A binder for this site has to satisfy two kinds of chemistry at once. Aromatic and aliphatic side chains offer a surface to bury, but charged residues lie among them, and covering a charge without giving it a partner costs energy. The target is a proteophosphoglycan from Pseudomonadota, possibly a single domain of it, and the binder is a nanobody. All structures and binding effects here come from calculation, not experiment.

Target sequence: MGDERNETTAADEKIGDLGARGEGSQDPALPFCGDLDMRIAADGTWFYKGTPIRRERLVKLFSTVLRREDDGQYWLVTPVERGRVVVEDAPFVAIELSVKGSGPEQVLAFRTNLDDWVEAGPQTPLRVDFDLESGEPRPYVLVREGLEARLLRNVYYHLVEAAEPRVIDRQERLGVWSKGRFFPLDRPETGP

Starting nanobody: QVQLQESGGGLVQAGGSLRLSCAASGNSISNNAVGWYRQAPGKEREFVAGIFRRLSEYADSVKGRFTISRDNAKNTVYLQMNSLKPEDTAVYYCAAFDLVSDEEYWGQGTQVTVSS

Here is the predicted structure of the unmutated complex.
């Protein structure tokens, strides 16, 4: 499932016998399969050519080959082709929080809108951005490389209930523990 | 409108192979999501395999044994079933889902029976 994001090669090709293609066999440019006209709305709904995709299994299938590339754009990538996807906010939405344990041993697990669970931790960090105009928090958890889930408002409120103070860099921060990592939830110093 | 016709079912010994075909008429299914489903007597219909463009997915119980493919020139989707087991015995249905119109189309089913 996630192994497909590494499209190094389907077969080992010999460089010298394949004409002037030149490069190693593991990194040929995937053919662009055309504009898929596919969009993920801020609420996590997938659209194909303007119509919401109502087949949950199909959405889940597409999500398994979704990748975010270095330029910040999102693609569906298969062994033979790739197609661009427009993502309005985050490709996933976190709709449920499960809290187990307390203190540094606490585990925060989020259920996505595609019914997968992800634990917040050092490899899948939780972060909070703040809207420049309204100051409202925009919380996210990393699901996998480059792909985040936006926390729903009610999920964020449940998360804040697990918050505790901790001094970091001489500043008291409010945050949460998960898997031995403390994640601040408040705005860092609002200073003069 | 799309009509789907399954074929290729039958009786086979365990360990054998069958190739199911889902031929579409009325309209092209090249841009549809197409899936194979199966239903054994007294059981709920379950997903077997699906394909959209060149992307495919399989139920865990058939991974490595079944392969879904499509031939857009023939407007047909195939299910190659290898290493068949008695628990694969079921009526197999083909379904096409038009993501633009949100319409779904089902075939009548084809019986697959795997004897031990």
């Amino acid at each position: 499932m996630g192994d497909e994001r590494n499209e190094t090669t389907a077969a080992d090709e010999k460089i010298g016998d394949l004409g002037a293609r030149g490069e190693g066999s593991q990194d040929p440019a995937l053919p662009f399969c055309g504009d898929l006209d596919m969009r993920i709305a801020a609420d996590g709904t997938w659209f194909y050519k303007g119509t919401p995709i109502r087949r949950e299994r199909l959405v889940k299938l597409f999500s398994t080959v979704l990748r975010r590339e270095d330029d910040g754009q999102y693609w569906l990538v298969t062994p033979v082709e790739r197609g661009r996807v427009v993502v309005e906010d985050a490709p996933f939405v976190a709709i449920e929080l499960s809290v187990k344990g307390s203190g540094p041993e606490q585990v925060l697990a989020f259920r996505t809108n595609l019914d997968d669970w992800v634990e917040a931790g050092p490899q899948t960090p939780l972060r909070v951005d703040f809207d420049l105009e309204s100051g409202e928090p925009r919380p996210y958890v990393l699901v996998r490389e480059g792909l985040e889930a936006r926390l729903l408002r009610n999920v964020y409120y449940h998360l804040v209930e697990a918050a505790e103070p901790r001094v970091i860099d001489r500043q008291e921060r409010l945050g949460v523990w998960s898997k031995g990592r403390f994640f601040p939830l408040d705005r860092p110093e609002t200073g003069p | 409108q799309v009509q789907l016709q399954e074929s290729g079912g039958g009786l086979v010994q365990a360990g054998g192979s069958l190739r199911l075909s889902c031929a579409a008429s009325g309209n092209s299914i090249s841009n549809n999501a197409v899936g194979w489903y199966r239903q054994a007597p007294g059981k709920e219909r379950e997903f077997v395999a699906g394909i959209f463009r060149r992307l495919s997915e399989y139920a865990d119980s058939v991974k490595g044994r079944f392969t879904i493919s499509r031939d857009n020139a023939k407007n047909t989707v195939y299910l190659q079933m290898n290493s068949l087991k008695p628990e694969d015995t079921a009526v197999y249905y083909c379904a096409a889902f038009d993501l633009v119109s949100d319409e779904e189309y089902w075939g009548q089913g084809t019986q697959v029976t795997v004897s031990s």

Residues are numbered sequentially along each chain, not by an antibody scheme. Every substitution is in the binder, and each variant is compared with the parent, the best design up to that point.

## Variant 1: CDR2 and the CDR3 loop

Problem: What follows from combining Phe52→Tyr, Arg53→Met and Ser56→Gly in CDR2 with Val100→Asp in CDR3?

Solution: Predicted affinity decreases sharply. In the parent, Phe52 rests on target Tyr48 and Phe62, and Val100 on target Tyr48 and Lys49, while Arg53 and Ser56 only graze the surface. The variant cannot be placed reliably, so its contacts are unknown. Adding a hydroxyl and a charge at two nonpolar contacts may be costly, but no substitution can be singled out.

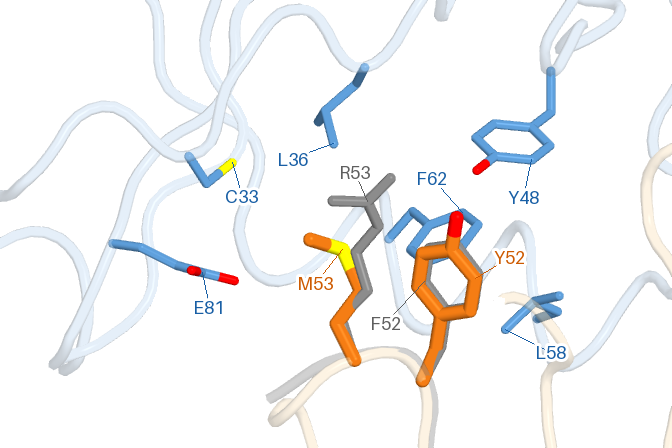
Phe52→Tyr and Arg53→Met, overlaid on the parent's pose near target Tyr48, Phe62 and Glu81, with old side chains gray, new ones orange and target residues blue. Only one of the repeated predictions is pictured each time, with dashes for its possible hydrogen bonds; the discussion ignores those that don't recur across predictions.

## Variant 2: Two isoleucines

Problem: Can branched chains replace rings, with Phe52→Ile in CDR2 and Phe97→Ile in CDR3?

Solution: The pair is predicted to impair binding. The parent's Phe52 meets target Tyr48 and Phe62, and its Phe97 lies against target Arg55. No dependable pose emerges for the variant. Isoleucine is hydrophobic but has no flat face, which suggests that shape matters at one or both positions.

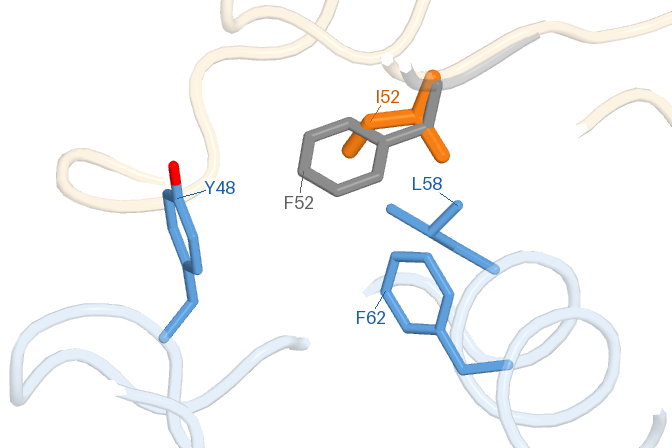
Phe52→Ile, overlaid on the parent's pose beside target Tyr48, Leu58 and Phe62.

## Variant 3: Arginine in CDR1

Problem: What does Ala33→Arg do on its own?

Solution: It is predicted to be very harmful. Ala33 sets its methyl group against target Leu58, and with arginine there the model finds no convincing arrangement. A long cation probably fits poorly against this leucine, especially with target Arg55 nearby.

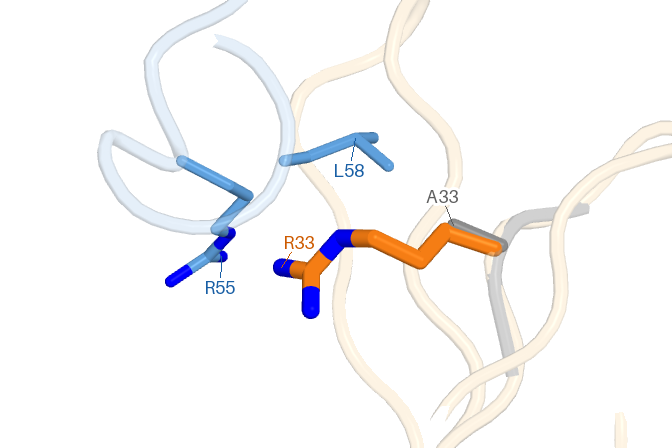
Ala33→Arg, overlaid on the parent's pose beside target Arg55 and Leu58.

## Variant 4: Serine in CDR2

Problem: How does the binder respond to Arg54→Ser?

Solution: Predicted affinity increases greatly, and this variant becomes the parent. The arginine merely leans on target Val80. In a shifted pose, serine hydrogen-bonds to target Thr78 and Glu81, packs against Glu81 and bonds to it through the backbone too. The short side chain seems to let the loop come close enough to make these bonds, outweighing the packing lost between binder Asp102 and target Arg54.

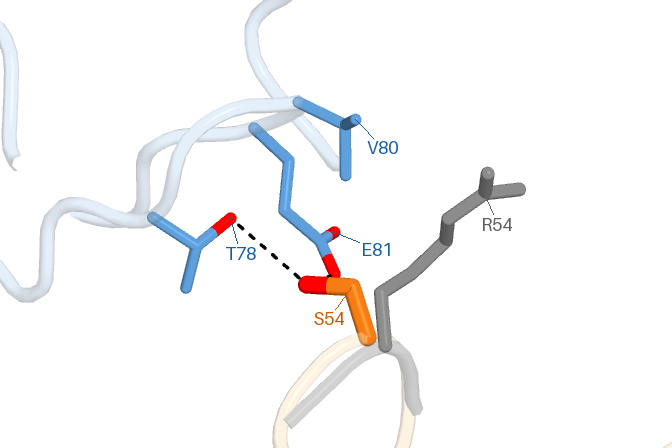
Arg54→Ser, with the old binder overlaid on the new pose at target Thr78, Val80 and Glu81.

## Variant 5: Larger rings

Problem: What happens with Phe52→Trp and Phe97→Tyr together?

Solution: They are predicted to improve binding, and both are carried forward. Trp52 keeps target Tyr48 and Phe62 as partners, while Tyr97 touches target Leu58 as well as Arg55. The pose adjusts, and binder Leu99 reaches target Phe62. Fuller packing is a plausible cause, though the credit cannot be divided between the rings.

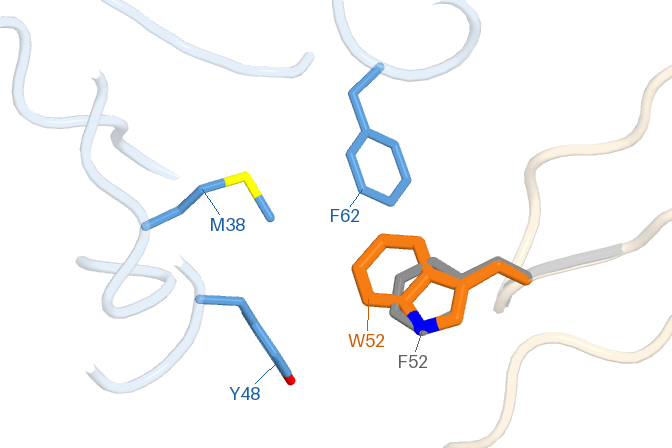
Phe52→Trp, with the old binder overlaid on the new pose at target Met38, Tyr48 and Phe62.

## Variant 6: Positions 54 and 103

Problem: How does Ser54→Arg fare alongside Glu103→Ala in CDR3?

Solution: This variant is inferior by the score. Arg54 returns to target Val80, giving up the hydrogen bonds to Thr78 and Glu81. Binder position 103 has no lasting contact in either form, so the reversal at 54 is the likelier cause, in agreement with variant 4.

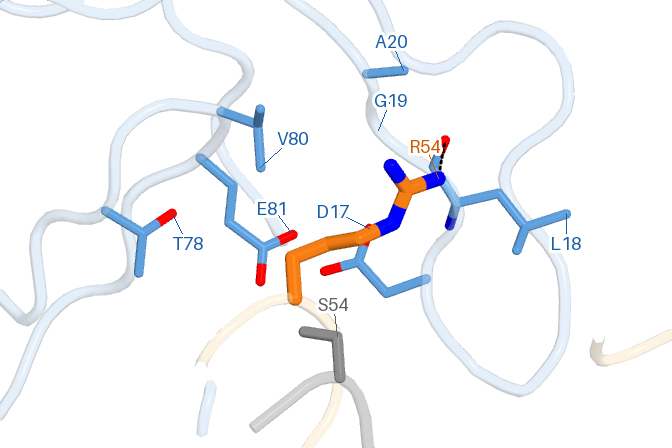
Ser54→Arg near target Thr78, Val80 and Glu81.

## Variant 7: A ring and a proline

Problem: What is the effect of Trp52→Phe with Ser56→Pro?

Solution: Predicted affinity is essentially unchanged, and the parent stays. Phenylalanine covers target Tyr48 and Phe62 as tryptophan does, and proline, like serine, only brushes the target around Leu61. Either ring appears adequate at 52, hinting that Tyr97 contributes to the gain in variant 5.

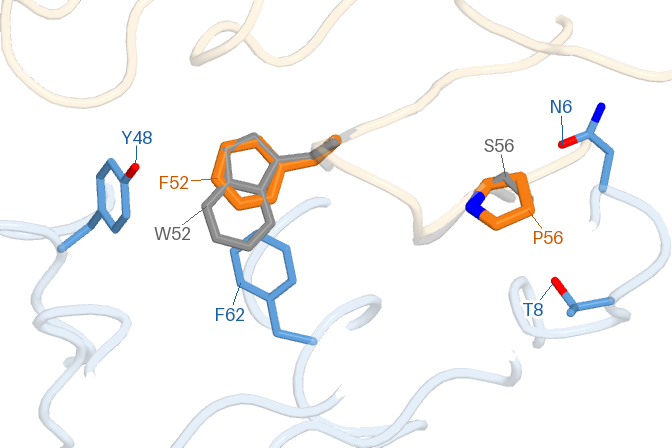
Trp52→Phe and Ser56→Pro, with the old binder overlaid on the new pose and target Tyr48 and Phe62 drawn.

## Variant 8: One cation for another

Problem: Does Arg53→Lys in CDR2 make a difference?

Solution: The exchange is predicted to impair binding. In this parent, Arg53 forms a salt bridge with target Glu81, whereas lysine lies against target Leu36 instead. Charge alone is apparently insufficient: arginine's longer reach and broad hydrogen-bonding end may be what find a polar partner.

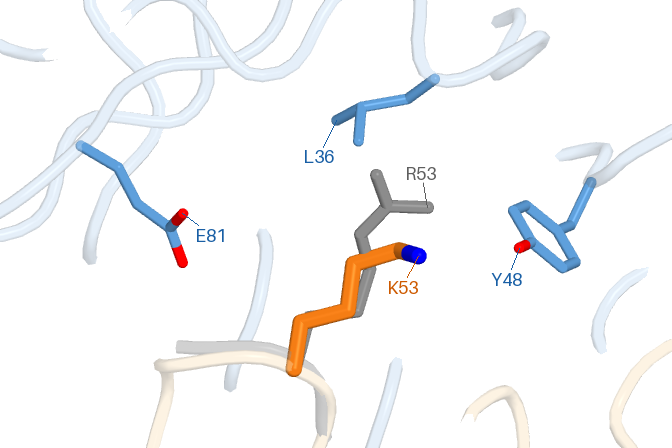
Arg53→Lys, with the old binder overlaid on the new pose at target Leu36, Tyr48 and Glu81.

## Variant 9: Acids and hydrophobes

Problem: What comes of Glu57→Ser in CDR2 with Leu99→Ile, Val100→Tyr and Glu104→Ala in CDR3?

Solution: The variant is far inferior by the score. Glu57 packs against target Arg57 and Leu61, but serine scarcely reaches Leu61. Ile99 loses target Phe62, Tyr100 loses target Tyr48, and Ala104 cannot form the salt bridge to target Arg55. All four positions give something up, so the damage may be cumulative.

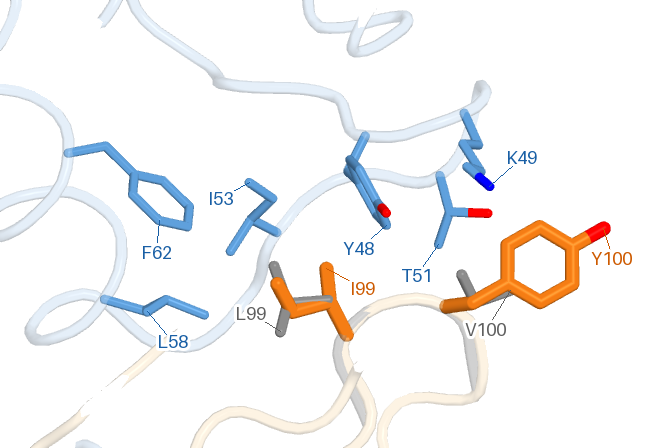
Leu99→Ile and Val100→Tyr, with the old binder overlaid on the new pose at target Tyr48, Lys49, Leu58 and Phe62.

## Variant 10: Redistributing charge

Problem: How do Trp52→Phe, Ser54→His, Tyr97→Arg and Asp102→Asn act together?

Solution: Predicted affinity decreases. The nanobody is modelled on a different surface, where Arg97 pairs with target Glu172 and Asp186, Phe52 meets target Ala163, Pro165 and Leu174, and Asn102 touches target Phe130. His54 has no stable partner. Gaining a cation and losing an acid may make CDR3 unsuited to target Arg54 and Arg55, and the new salt bridges do not appear to compensate.

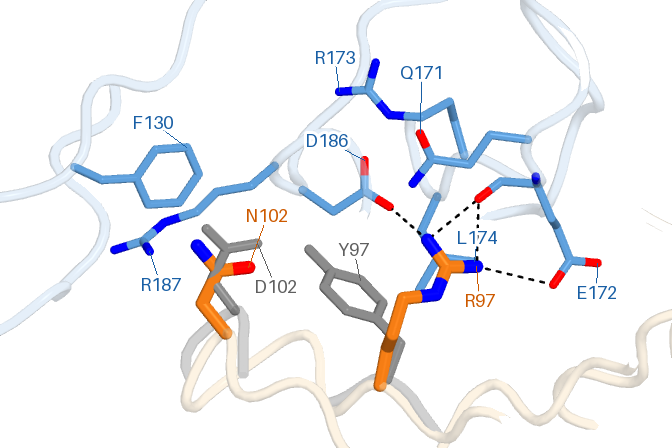
Tyr97→Arg and Asp102→Asn, with the old binder overlaid on the new pose at target Phe130, Glu172 and Asp186.

## Variant 11: CDR1 and position 99

Problem: What results from Asn31→Asp, Asn32→Lys and Ala33→Val in CDR1, plus Leu99→Met?

Solution: The set is predicted to be helpful, and all four enter the parent. Asn31 has no steady partner, but Asp31 forms a salt bridge with target Lys49 and both hydrogen-bonds to and packs against target Tyr48. Val33 retains target Leu58, Met99 retains leucine's four partners, and position 32 remains unengaged.

As the pose shifts, binder Glu57 gains a salt bridge to target Arg57. Binder Arg53 trades target Glu81 for a hydrogen bond to Tyr48, despite coming near the like-charged Lys49. Asp31 offers the most visible explanation for the gain, but it is never tested alone.

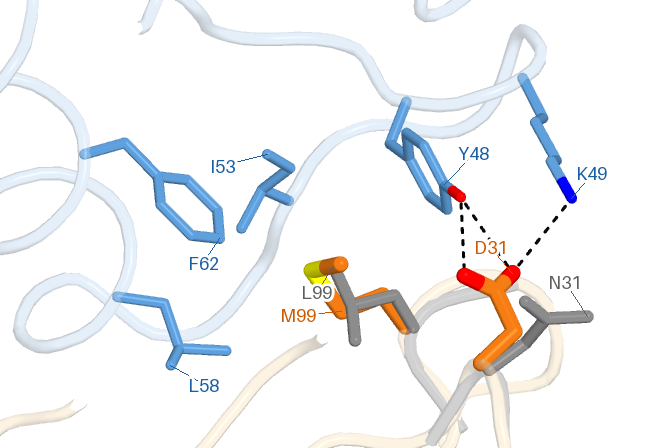
Leu99→Met and Asn31→Asp, with the old binder overlaid on the new pose at target Tyr48, Lys49, Ile53, Leu58 and Phe62.

## Variant 12: Along CDR2 and into CDR3

Problem: Where do Ser54→Leu, Ser56→Lys, Tyr58→Arg and Tyr97→Gln lead?

Solution: They are predicted to impair binding severely. Leu54 touches target Val80 and Glu81 but makes none of serine's hydrogen bonds, and Gln97 keeps target Arg55 while losing Leu58. Lys56 and Arg58 only skim the target near Lys14. Binder Arg53 also loses its bond to target Tyr48. The added cations seem to earn little against these losses.

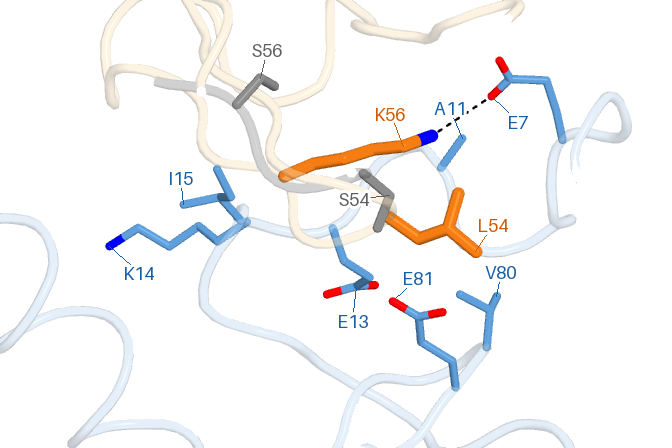
Ser54→Leu and Ser56→Lys near target Lys14, Ile15, Val80 and Glu81.

## Variant 13: Neighbours in CDR2

Problem: What does pairing Arg53→Leu with Ser54→Gly do?

Solution: The combination is predicted to be harmful. Leu53 gives up arginine's packing against target Phe32 and its bond to Tyr48, while Gly54 loses the bonds to target Thr78 and Glu81. Binder Asp31 also leaves target Tyr48. Relieving the repulsion from target Lys49 and gaining a few contacts elsewhere seemingly cannot repay this.

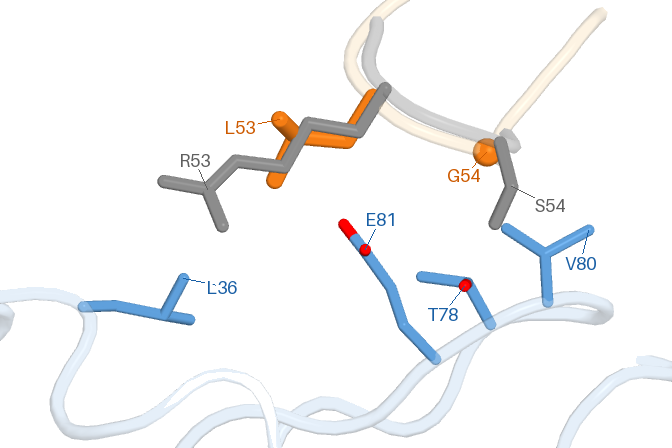
Ser54→Gly and Arg53→Leu, with the old binder overlaid on the new pose at target Leu36, Thr78, Val80 and Glu81.

## Variant 14: Glycine, proline and a ring

Problem: How do Trp52→Phe, Ser54→Gly, Ser56→Pro and Glu103→Val compare with the parent?

Solution: They are predicted to be harmless but no help, so the parent stays. Phe52 holds target Tyr48 and Phe62, though not Phe32 and Met38, which tryptophan reaches in this parent. Gly54 keeps the backbone bond to target Glu81, and positions 56 and 103 remain peripheral. Binder Asp31 again leaves target Tyr48, so the contacts do not fully explain the tie. Glycine can apparently serve at 54, which points toward Arg53→Leu as the trouble in variant 13.

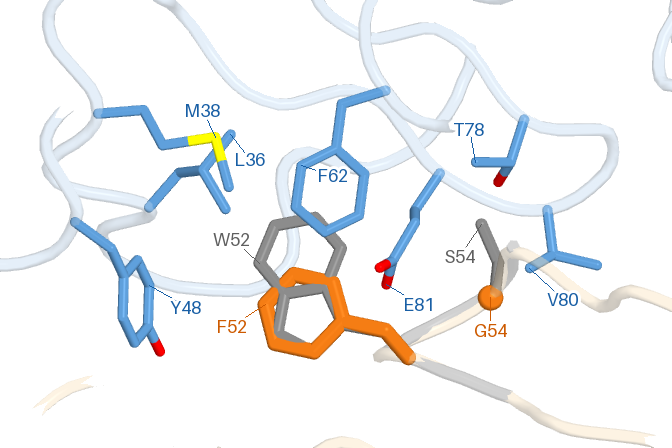
Trp52→Phe and Ser54→Gly, with the old binder overlaid on the new pose at target Met38, Tyr48, Phe62 and Glu81.

## Variant 15: Two places in CDR3

Problem: What happens with Met99→Phe and Glu104→Gly?

Solution: Predicted affinity falls steeply. Phe99 touches the same target residues as methionine: Tyr48, Ile53, Leu58 and Phe62. Gly104 loses the salt bridge to target Arg55, although binder Asp102 picks one up, and binder Arg53 loses its bond to target Tyr48. The missing acid echoes variant 9, but a rigid ring at 99 could also be disturbing the fit.

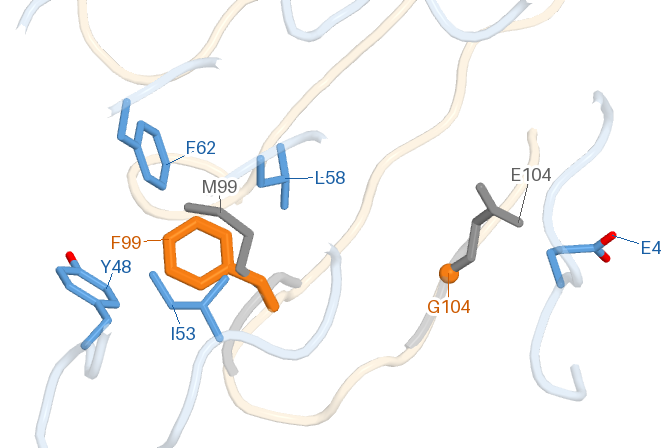
Met99→Phe and Glu104→Gly, with the old binder overlaid on the new pose at target Tyr48, Ile53, Leu58 and Phe62.

## What the target wants

The best design is variant 11, which has a confidently modelled interface and is predicted to bind far better than the start. It carries Asn31→Asp, Asn32→Lys, Ala33→Val, Phe52→Trp, Arg54→Ser, Phe97→Tyr and Leu99→Met.

Final nanobody: QVQLQESGGGLVQAGGSLRLSCAASGNSISDKVVGWYRQAPGKEREFVAGIWRSLSEYADSVKGRFTISRDNAKNTVYLQMNSLKPEDTAVYYCAAYDMVSDEEYWGQGTQVTVSS

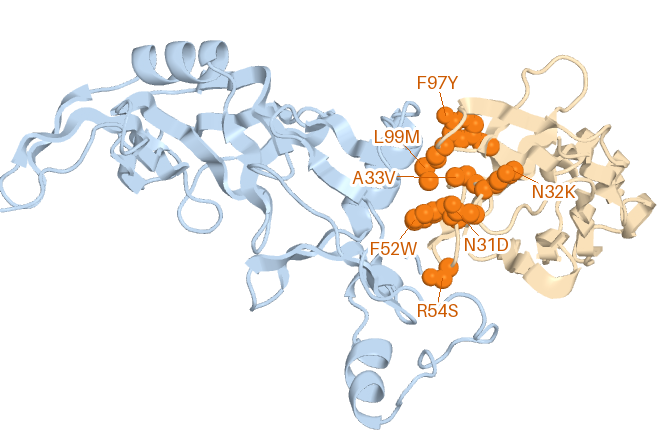
The whole final complex, with the target pale blue, the binder pale orange and side chains that differ from the start as orange spheres.

The predictions favor a hydrophobic centre over target Tyr48, Ile53, Leu58, Leu61 and Phe62. The binder supplies it with tryptophan or phenylalanine at 52, tyrosine at 97, methionine or leucine at 99, a small nonpolar residue at 33, Val100 and the unvaried Leu55. Around it, they favor acids facing the target's cations: Asp31 toward Lys49, Glu57 toward Arg57, Asp102 toward Arg54 and Glu104 toward Arg55, though none of these is tested alone.

The clearest single preferences are arginine at binder position 53 and a small residue at 54, where serine can bond to target Thr78 and Glu81. The predictions argue against arginine at 33, lysine at 53 and bulk at 54 and, less directly, against removing the ring at 97 or the acid at 104.